# Reading a nanobody's interface with a flavin reductase-like domain

On one strand of this target sits a glutamate, an acidic side chain among lysines, prolines and greasy residues. A binder that settles here has to answer its negative charge while also covering the nonpolar surface around it. The target is a bacterial flavin reductase-like domain-containing protein, and the binder is a nanobody, which grips mainly through three loops, CDR1, CDR2 and CDR3. Structures and outcomes alike are computed: a structure prediction model's interface score, not a laboratory assay, settles every verdict below.

Target: MLDEKAKKTMLRKIPHGLYICGVKDGENLNGFTVSWLMQSSFEPPLVVNCVKKDSGSHEMLKKNGVFSISFLEEGQKDLAAKFFKPQSRVGNKFEDVEFYEGEKTGCPIIKDSLGYVECQVVGSVEKGDHTVYVGEVISAGIHREGKALNLESTGWQYGG

Starting nanobody: EVQLQASGGGLVQAGGSLRLSCAASGSIYRVIIMAWYRQSPGKERELVAKSFGKNRYYADSVKGRFTISNDAAKNTVDLQMNSLKPEDTAVYYCNAYVRSLSSSRRGLGDVWGQGTQVTVSS

Folding the sequences together gives this model.
């Protein structure tokens, strides 16, 4: 029998960041918060991005096979919270948050962030309630220096 | 090094068809984007069609007449051009955004093929 308390306790020890994932389907642009992101390769540079299946933004990502990751800075807890539910664009903003379209993918990039990567999906695993996407980094940029926002610093939990 | 070889240009009557082909060769890890551009005399080079993953993009002037297709196993991209018009007369260039296996760590960048002339007579 699986020890449910031990499982939950140990999985919550995995440290995570907070990021905004951008996706595109034609003129429709969505942004949403992700936390289960990691680097998985140097050559080529790959990331693993785990996206909850029950969102419309998941379907956009699955259909088009591209996404962006905007790296949030320490202190941007409120910005991250705005994207707990996927946000659709109005002009060049998600609510009051300004973005621009990435050069290679067209996916939205949050201007008020440390920087970004643009990714093309090169593989996926649909096991469980999140799809594991493996993205090859095909473009990247730096907006400013700073300390990355981590999930622990917010007092929120996502895991277990 | 990565090189692009384009072929298939020529002279055709208005209303006719041509198929351009472009092959990427050399030290290739992965071809990410393949595209066709064209340049008419006195004009800037313009994007005609682009293949990026599952997505295909076409300039408005060619939608419905041109079809881009690719074979990832062969690192080739073709441009099927139907219902050709005199306005389609241009030098056509193949372009690839490619990650190379080069030990120089140059990694990721654009490569251009030599142009191929397409002439559509009225």
């Amino acid at each position: 029998m699986l020890d449910e308390k031990a499982k939950k306790t140990m999985l919550r020890k995995i440290p995570h960041g907070l990021y905004i994932c951008g996706v595109k389907d034609g003129e429709n642009l969505n942004g949403f918060t992700v936390s289960w992101l990691m680097q998985s390769s140097f050559e080529p540079p790959l990331v693993v991005n785990c996206v909850k299946k029950d969102s419309g933004s998941h379907e956009m990502l699955k259909k088009n096979g591209v996404f962006s990751i905007s790296f949030l800075e320490e202190g941007q807890k409120d910005l991250a919270a705005k994207f707990f539910k996927p946000q659709s664009r109005v002009g060049n903003k998600f609510e009051d948050v300004e973005f621009y379209e990435g050069e290679k993918t067209g996916c939205p990039i949050i201007k008020d962030s440390l920087g970004y990567v643009e990714c093309q999906v090169v593989g996926s695993v649909e096991k469980g309630d999140h799809t594991v996407y493996v993205g090859e980094v095909i473009s990247a940029g730096i907006h400013r220096e700073g300390k990355a926002l981590n999930l622990e610093s917010t007092g929120w939990q996502y895991g277990g | 090094e990565v090189q692009l070889q384009a072929s298939g240009g020529g002279l055709v009557q208005a209303g006719g068809s041509l198929r351009l082909s472009c092959a990427a060769s050399g030290s290739i890890y992965r071809v990410i984007i393949m595209a066709w551009y064209r340049q008419s005399p006195g004009k800037e080079r313009e994007l005609v069609a682009k293949s990026f993953g599952k997505n295909r993009y076409y300039a408005d002037s060619v939608k419905g007449r041109f079809t881009i297709s690719n074979d990832a196993a062969k690192n080739t991209v073709d441009l099927q051009m139907n219902s050709l018009k005199p306005e389609d007369t241009a030098v056509y260039y193949c372009n690839a955004y490619v990650r190379s296996l080069s030990s120089s760590r140059r990694g990721l960048g654009d490569v251009w093929g030599q142009g191929t002339q397409v002439t559509v007579s009225s």

Residues are counted straight along each chain, not by an antibody numbering scheme. The glutamate is Glu136. Each round edits the baseline, the best design so far.

## Glu136 and the neighbouring prolines

What happens when CDR2 takes Asn55Gln and CDR3 takes Arg99Tyr? In the starting design, Asn55 hydrogen-bonds to the backbone of the target's Asn64. Arg99 forms a salt bridge with Glu136, lies against Pro44 and Pro45, and hydrogen-bonds to the backbone of Val137.

The predicted effect is negative, and the baseline stays as it was. Tyr99 still covers both prolines but loses Glu136 and Val137, while Gln55 only grazes Asn64 and Val66. A new salt bridge from the binder's Arg106 to Glu43 does not make up the difference. One likely reason is that tyrosine has no positive charge to offer Glu136.

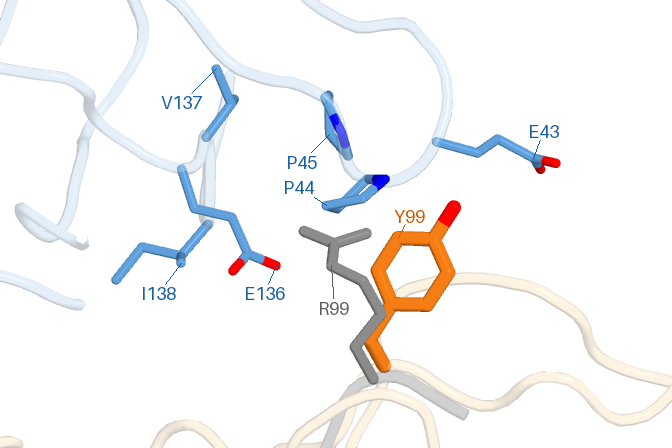
Arg99Tyr, with the old side chain gray, the new one orange and the target's residues, including Pro44, Pro45 and Glu136, blue. Only one of the repeated predictions is pictured each time, with dashes for its possible hydrogen bonds; the description keeps to bonds found in a majority of the models.

## Lys104, Ile138 and the strands beside them

How does the interface respond to Ile33Ser in CDR1 with Tyr97Phe in CDR3? Ile33 makes slight contact with the target's Lys104. Tyr97 rests on Lys104 and hydrogen-bonds through its side chain to the backbone of Ile138.

By the model, this pair is far less likely to bind, so neither edit is kept. The predicted pose is too uncertain for its new contacts to be read. Phenylalanine keeps the ring but has no hydroxyl, so the loss of the bond to Ile138 probably contributes. The round cannot separate that from the change at Ile33.

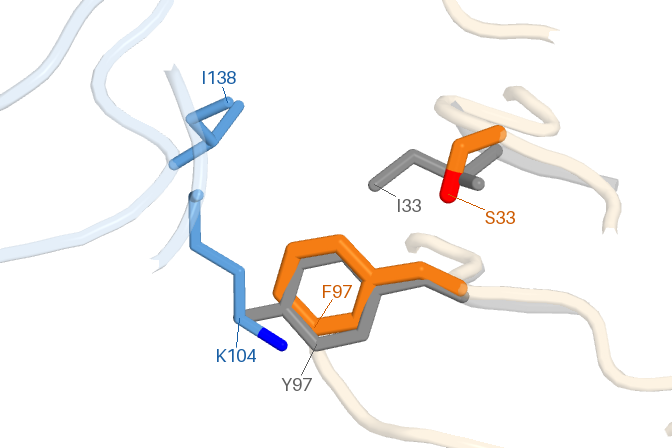
Tyr97Phe and Ile33Ser near the target's Lys104 and Ile138.

Can CDR2 carry Phe52Arg while CDR3 carries Leu108Ile? Phe52 covers the target's Val66, Thr105, Gln120 and Ile138, and Leu108 also sits against Ile138.

The predicted effect is strongly negative, and the baseline is unchanged. No reliable placement emerges for either new side chain. A large, charged arginine is probably a poor match for a patch that includes Val66 and Ile138, though the two edits are not tested apart here.

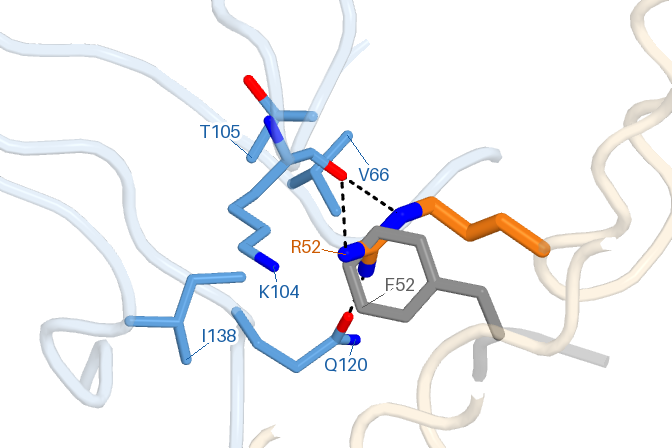
Phe52Arg near the target's Val66, Thr105, Gln120 and Ile138.

## Asn64 and the Glu43–Pro44 loop

What if Asn55Gln comes instead with Ser104Pro, in CDR3? Asn55 has its hydrogen bond to the backbone of Asn64, and Ser104 has no lasting contact with the target.

This version is more likely to bind, by the model, and both edits enter the baseline. Gln55 keeps a hydrogen bond to Asn64, and Pro104 now lies against Glu43 and Pro44. The added nonpolar contact with Pro44 may help, but the credit belongs to the pair.

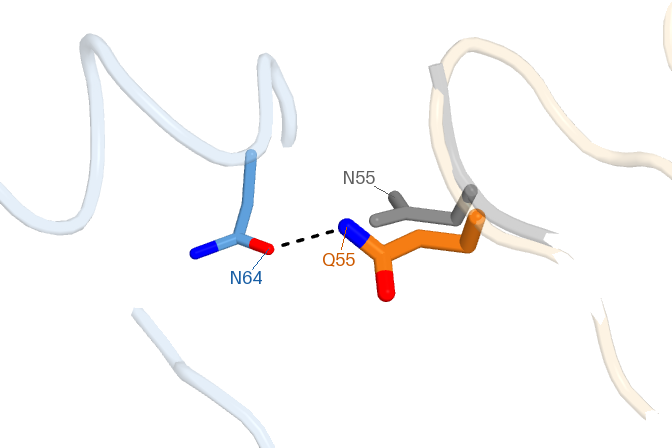
Asn55Gln beside the target's Asn64.

Does the new baseline accept Tyr29Phe in CDR1 and Ser103Gly in CDR3? Tyr29 leans on the target's Pro44, while Ser103 has no settled contact.

Predicted binding falls a long way, and both edits are dropped. The model offers no dependable pose. Tyr29Phe removes only a hydroxyl, for which no target contact is recorded, and Ser103 was touching nothing steadily, so the contacts leave this result unexplained.

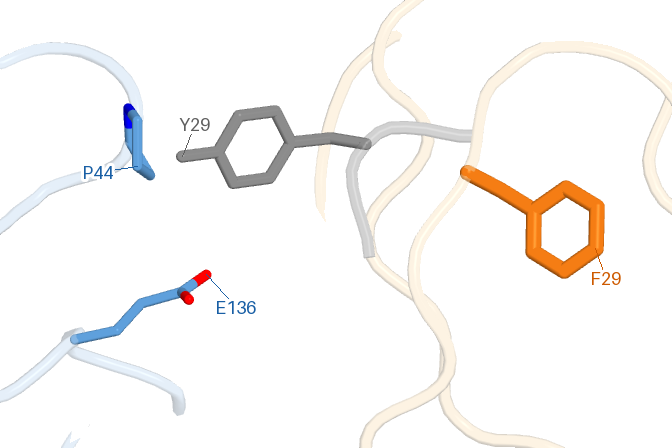
Tyr29Phe near the target's Pro44 and Glu136.

What becomes of the CDR3 tip with Pro104Leu and Arg105Ser? Pro104 rests on Glu43 and Pro44, and Arg105 lies along Phe42 and Glu43.

The predicted effect is close to neutral, and the baseline keeps Pro104 and Arg105. Leu104 merely brushes Glu43, and Ser105 has no steady partner. Since contacts thin out with little change in outcome, this stretch of the tip probably contributes modestly.

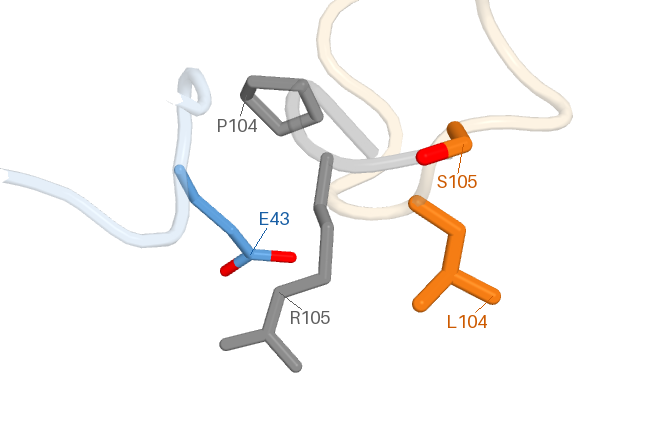
Arg105Ser and Pro104Leu near the target's Glu43, with the old binder laid onto the new pose.

Now take Arg99Ser and Leu108Thr, both in CDR3. How much rests on these two? Arg99 holds Glu136 by a salt bridge, covers Pro44 and Pro45, and bonds to the backbone of Val137; Leu108 sits on Ile138.

Much less likely to bind, says the model, and the baseline stands. The new side chains have no trustworthy position. Serine is short and uncharged, so it cannot replace arginine's salt bridge, which is a plausible cause, though Leu108Thr changes alongside it.

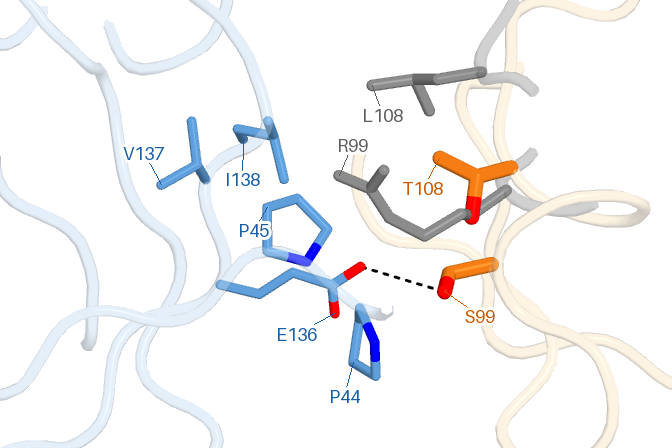
Arg99Ser and Leu108Thr near the target's Pro44, Pro45, Glu136, Val137 and Ile138.

And Gly53Ala in CDR2 with Arg106Leu in CDR3? Gly53 just reaches Gln120, and Arg106 has no steady contact in the current baseline.

The predicted effect is positive, and the baseline takes both edits. Ala53 rests on Gln120. Leu106 lies against Glu43 and Pro44, and its backbone hydrogen-bonds to Glu43. The binder's Lys54 also gains a side-chain hydrogen bond to the backbone of Lys62 and contact with Asn64. Leucine's nonpolar side chain plausibly suits Pro44, but the gain is shared.

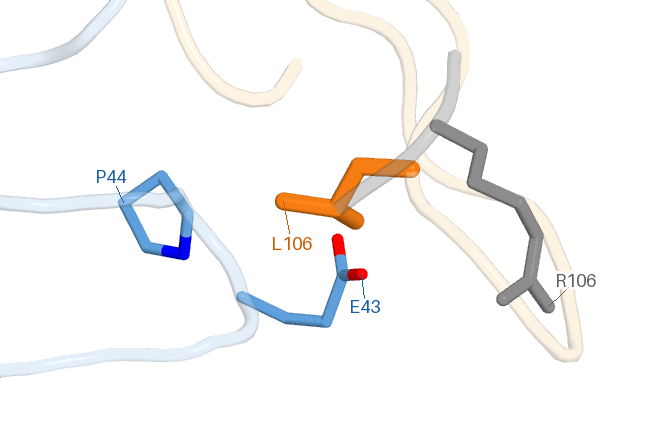
Arg106Leu near the target's Glu43 and Pro44, with the old binder laid onto the new pose.

## Ile138 and Gln120, seen from CDR1 and CDR2

Would Ile32Leu in CDR1 and Gln55Glu in CDR2 improve the fit? Ile32 sits against Ile138, and Gln55 lightly touches Asn64 and Val66.

The model makes this design far less likely to bind, and the baseline does not move. Yet Leu32 still meets Ile138, and Glu55 gains a salt bridge with the target's Lys24. The contacts do not account for the drop; a new salt bridge is evidently no guarantee of a better prediction.

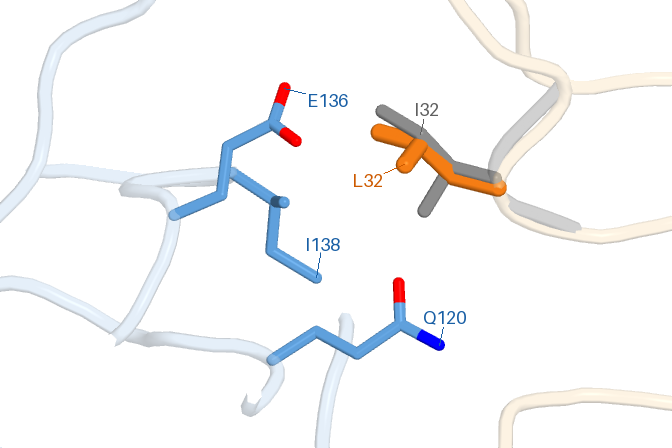
Ile32Leu near the target's Gln120, Glu136 and Ile138.

What if Tyr29Phe is joined by Arg99Ser? Tyr29 rests on Pro44, and Arg99 still makes its contacts with both prolines, Glu136 and Val137.

The predicted effect is negative, and large; neither edit stays. Again the pose is too unsure to read. Losing arginine's charge opposite Glu136 is a likely contributor, with the share due to Tyr29Phe unknown.

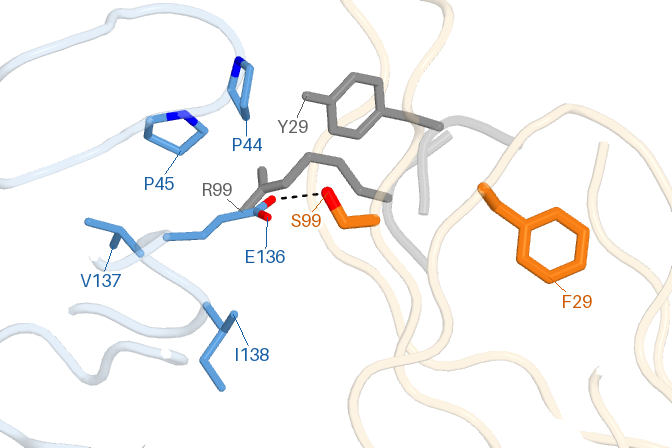
Arg99Ser and Tyr29Phe near the target's Pro44, Pro45, Glu136, Val137 and Ile138.

Can CDR1 hold both Tyr29Phe and Ile32Gln? These replace the side chain on Pro44 and the one on Ile138.

Binding becomes much less likely, by the model, so the baseline remains. Neither replacement settles into a confident position. Polar glutamine is probably a weaker partner for greasy Ile138 than isoleucine, but the edits are again combined.

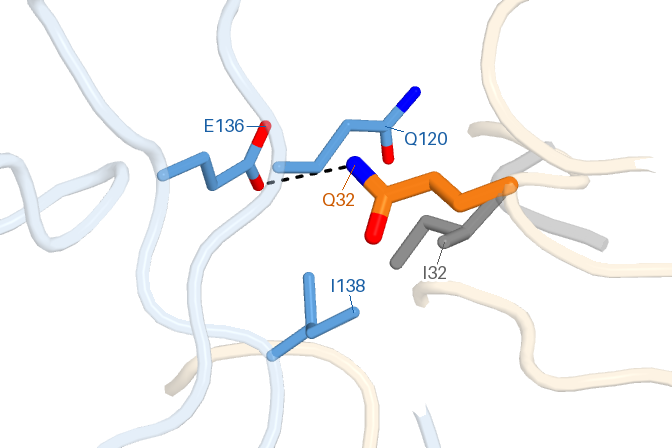
Ile32Gln near the target's Gln120, Glu136 and Ile138.

Then does a milder pair, Tyr29Phe with Ile32Leu, behave differently? The old residues are the same two, touching Pro44 and Ile138.

The predicted effect is once more strongly negative, and the baseline is kept. This time the contacts can be read: Phe29 still covers Pro44, Leu32 still covers Ile138, and Gln55 rests on Asn64. The binder's Arg30 loses its hydrogen bond to Gln120, which may play a part but hardly explains so large a fall.

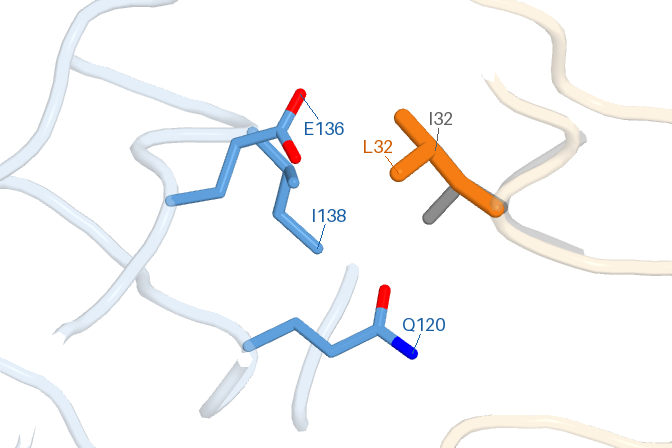
Ile32Leu near the target's Gln120, Glu136 and Ile138.

What do Phe52Ser in CDR2 and Leu108Ile in CDR3 do together? Phe52 spreads over Val66, Thr105, Gln120 and Ile138; Leu108 sits on Ile138.

The model rates this version more likely to bind, and both edits join the baseline. Ser52 hydrogen-bonds to Gln120, and Ile108 keeps its place on Ile138. Ile32 now rests on Gln120 too, with a hydrogen bond from its backbone, and Ala53 reaches Gly65. Small, polar serine perhaps suits Gln120 while leaving room for its neighbours. Leu108Ile is evidently tolerable in this setting.

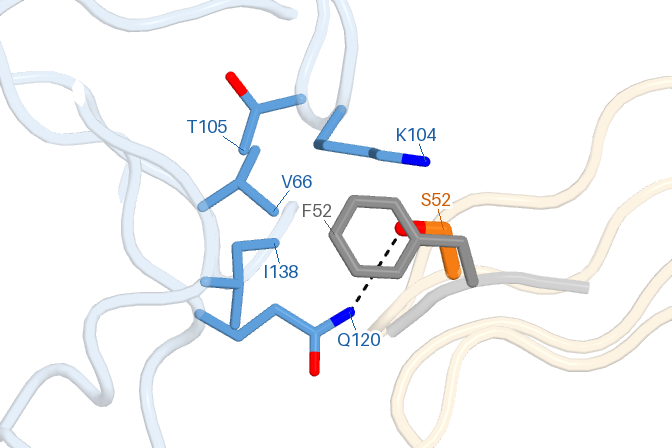
Phe52Ser near the target's Val66, Thr105, Gln120 and Ile138.

How does this baseline take Gln55Ile in CDR2 and Tyr97Gln in CDR3? Gln55 lies against Asn64. Tyr97 covers Lys104 and Ile138 and hydrogen-bonds to the backbone of Ile138.

It is far less likely to bind, by the model, and both edits are set aside. No firm pose supports new contacts. Glutamine is polar but lacks tyrosine's aromatic ring, a probable loss at Lys104 and Ile138; how much Gln55Ile adds is unclear.

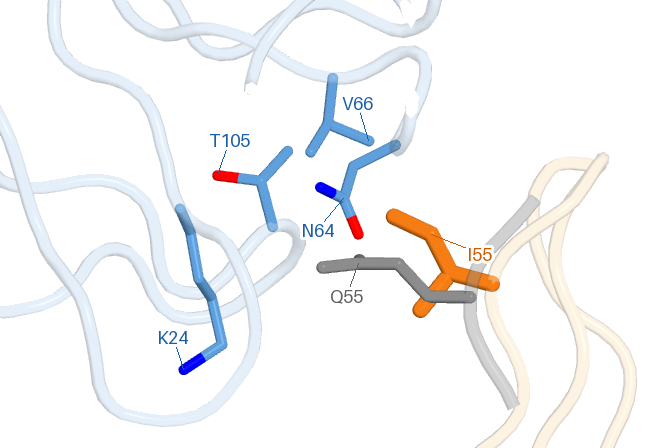
Gln55Ile near the target's Asn64 and Val66, with the variant laid onto the earlier design's pose.

Is there room for Ile32Tyr in CDR1, alongside Arg105Leu in CDR3? Ile32 rests on Gln120 and Ile138 and hydrogen-bonds to Gln120 through its backbone, while Arg105 only skims Glu43.

The predicted effect is heavily negative, and the baseline holds. The new pose is not dependable. Tyrosine is much bulkier than isoleucine, so crowding is a reasonable suspicion, not a demonstrated cause.

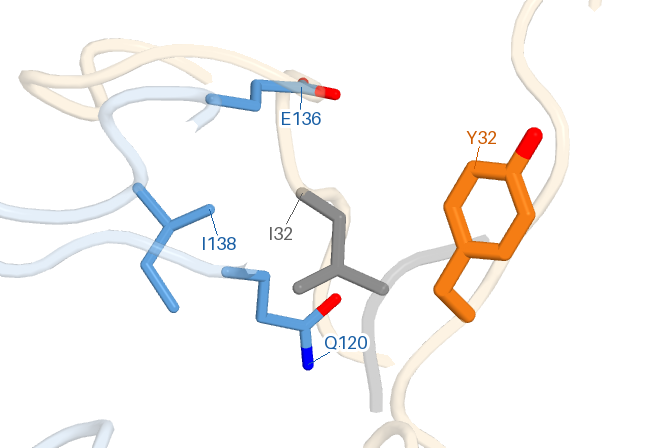
Ile32Tyr near the target's Gln120, Glu136 and Ile138, with the variant laid onto the earlier design's pose.

## The finished interface

The best design overall is the baseline from the Phe52Ser and Leu108Ile round. It also carries Asn55Gln, Ser104Pro, Gly53Ala and Arg106Leu, and the model rates it far more likely to bind than the start.

Final nanobody: EVQLQASGGGLVQAGGSLRLSCAASGSIYRVIIMAWYRQSPGKERELVAKSSAKQRYYADSVKGRFTISNDAAKNTVDLQMNSLKPEDTAVYYCNAYVRSLSSPRLGIGDVWGQGTQVTVSS

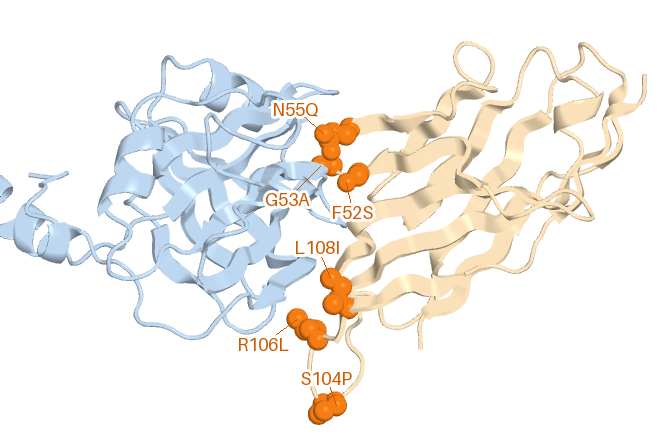
The whole final complex, with the target pale blue, the binder pale orange and the side chains that differ from the start shown as orange spheres.

## What this target wants from a binder

The predictions favor a long, positively charged side chain at binder position 99, where arginine meets Glu136 and covers Pro44 and Pro45. Tyrosine and serine both accompany losses there. At position 97 they favor tyrosine, which combines a ring with a hydrogen-bonding group; phenylalanine and glutamine each keep only part of that, and both fall in paired rounds.

Position 32 favors isoleucine against Ile138 and Gln120: leucine, glutamine and tyrosine all appear in much poorer designs, always with a partner edit. Tyr29 is also best left alone, though every test of phenylalanine there is paired and the contacts give no clear reason.

In CDR2, small side chains at 52 and 53 are favored beside Gln120, and a large charged one at 52 is best avoided. Position 55 favors a neutral polar side chain near Asn64; glutamate and isoleucine look doubtful, but neither is isolated. In CDR3, a nonpolar residue at 106 suits Pro44, and either leucine or isoleucine at 108 can cover Ile138. Positions 104 and 105 look more forgiving. Above all, the predictions favor keeping the anchors at 97 and 99 and improving the contacts around them.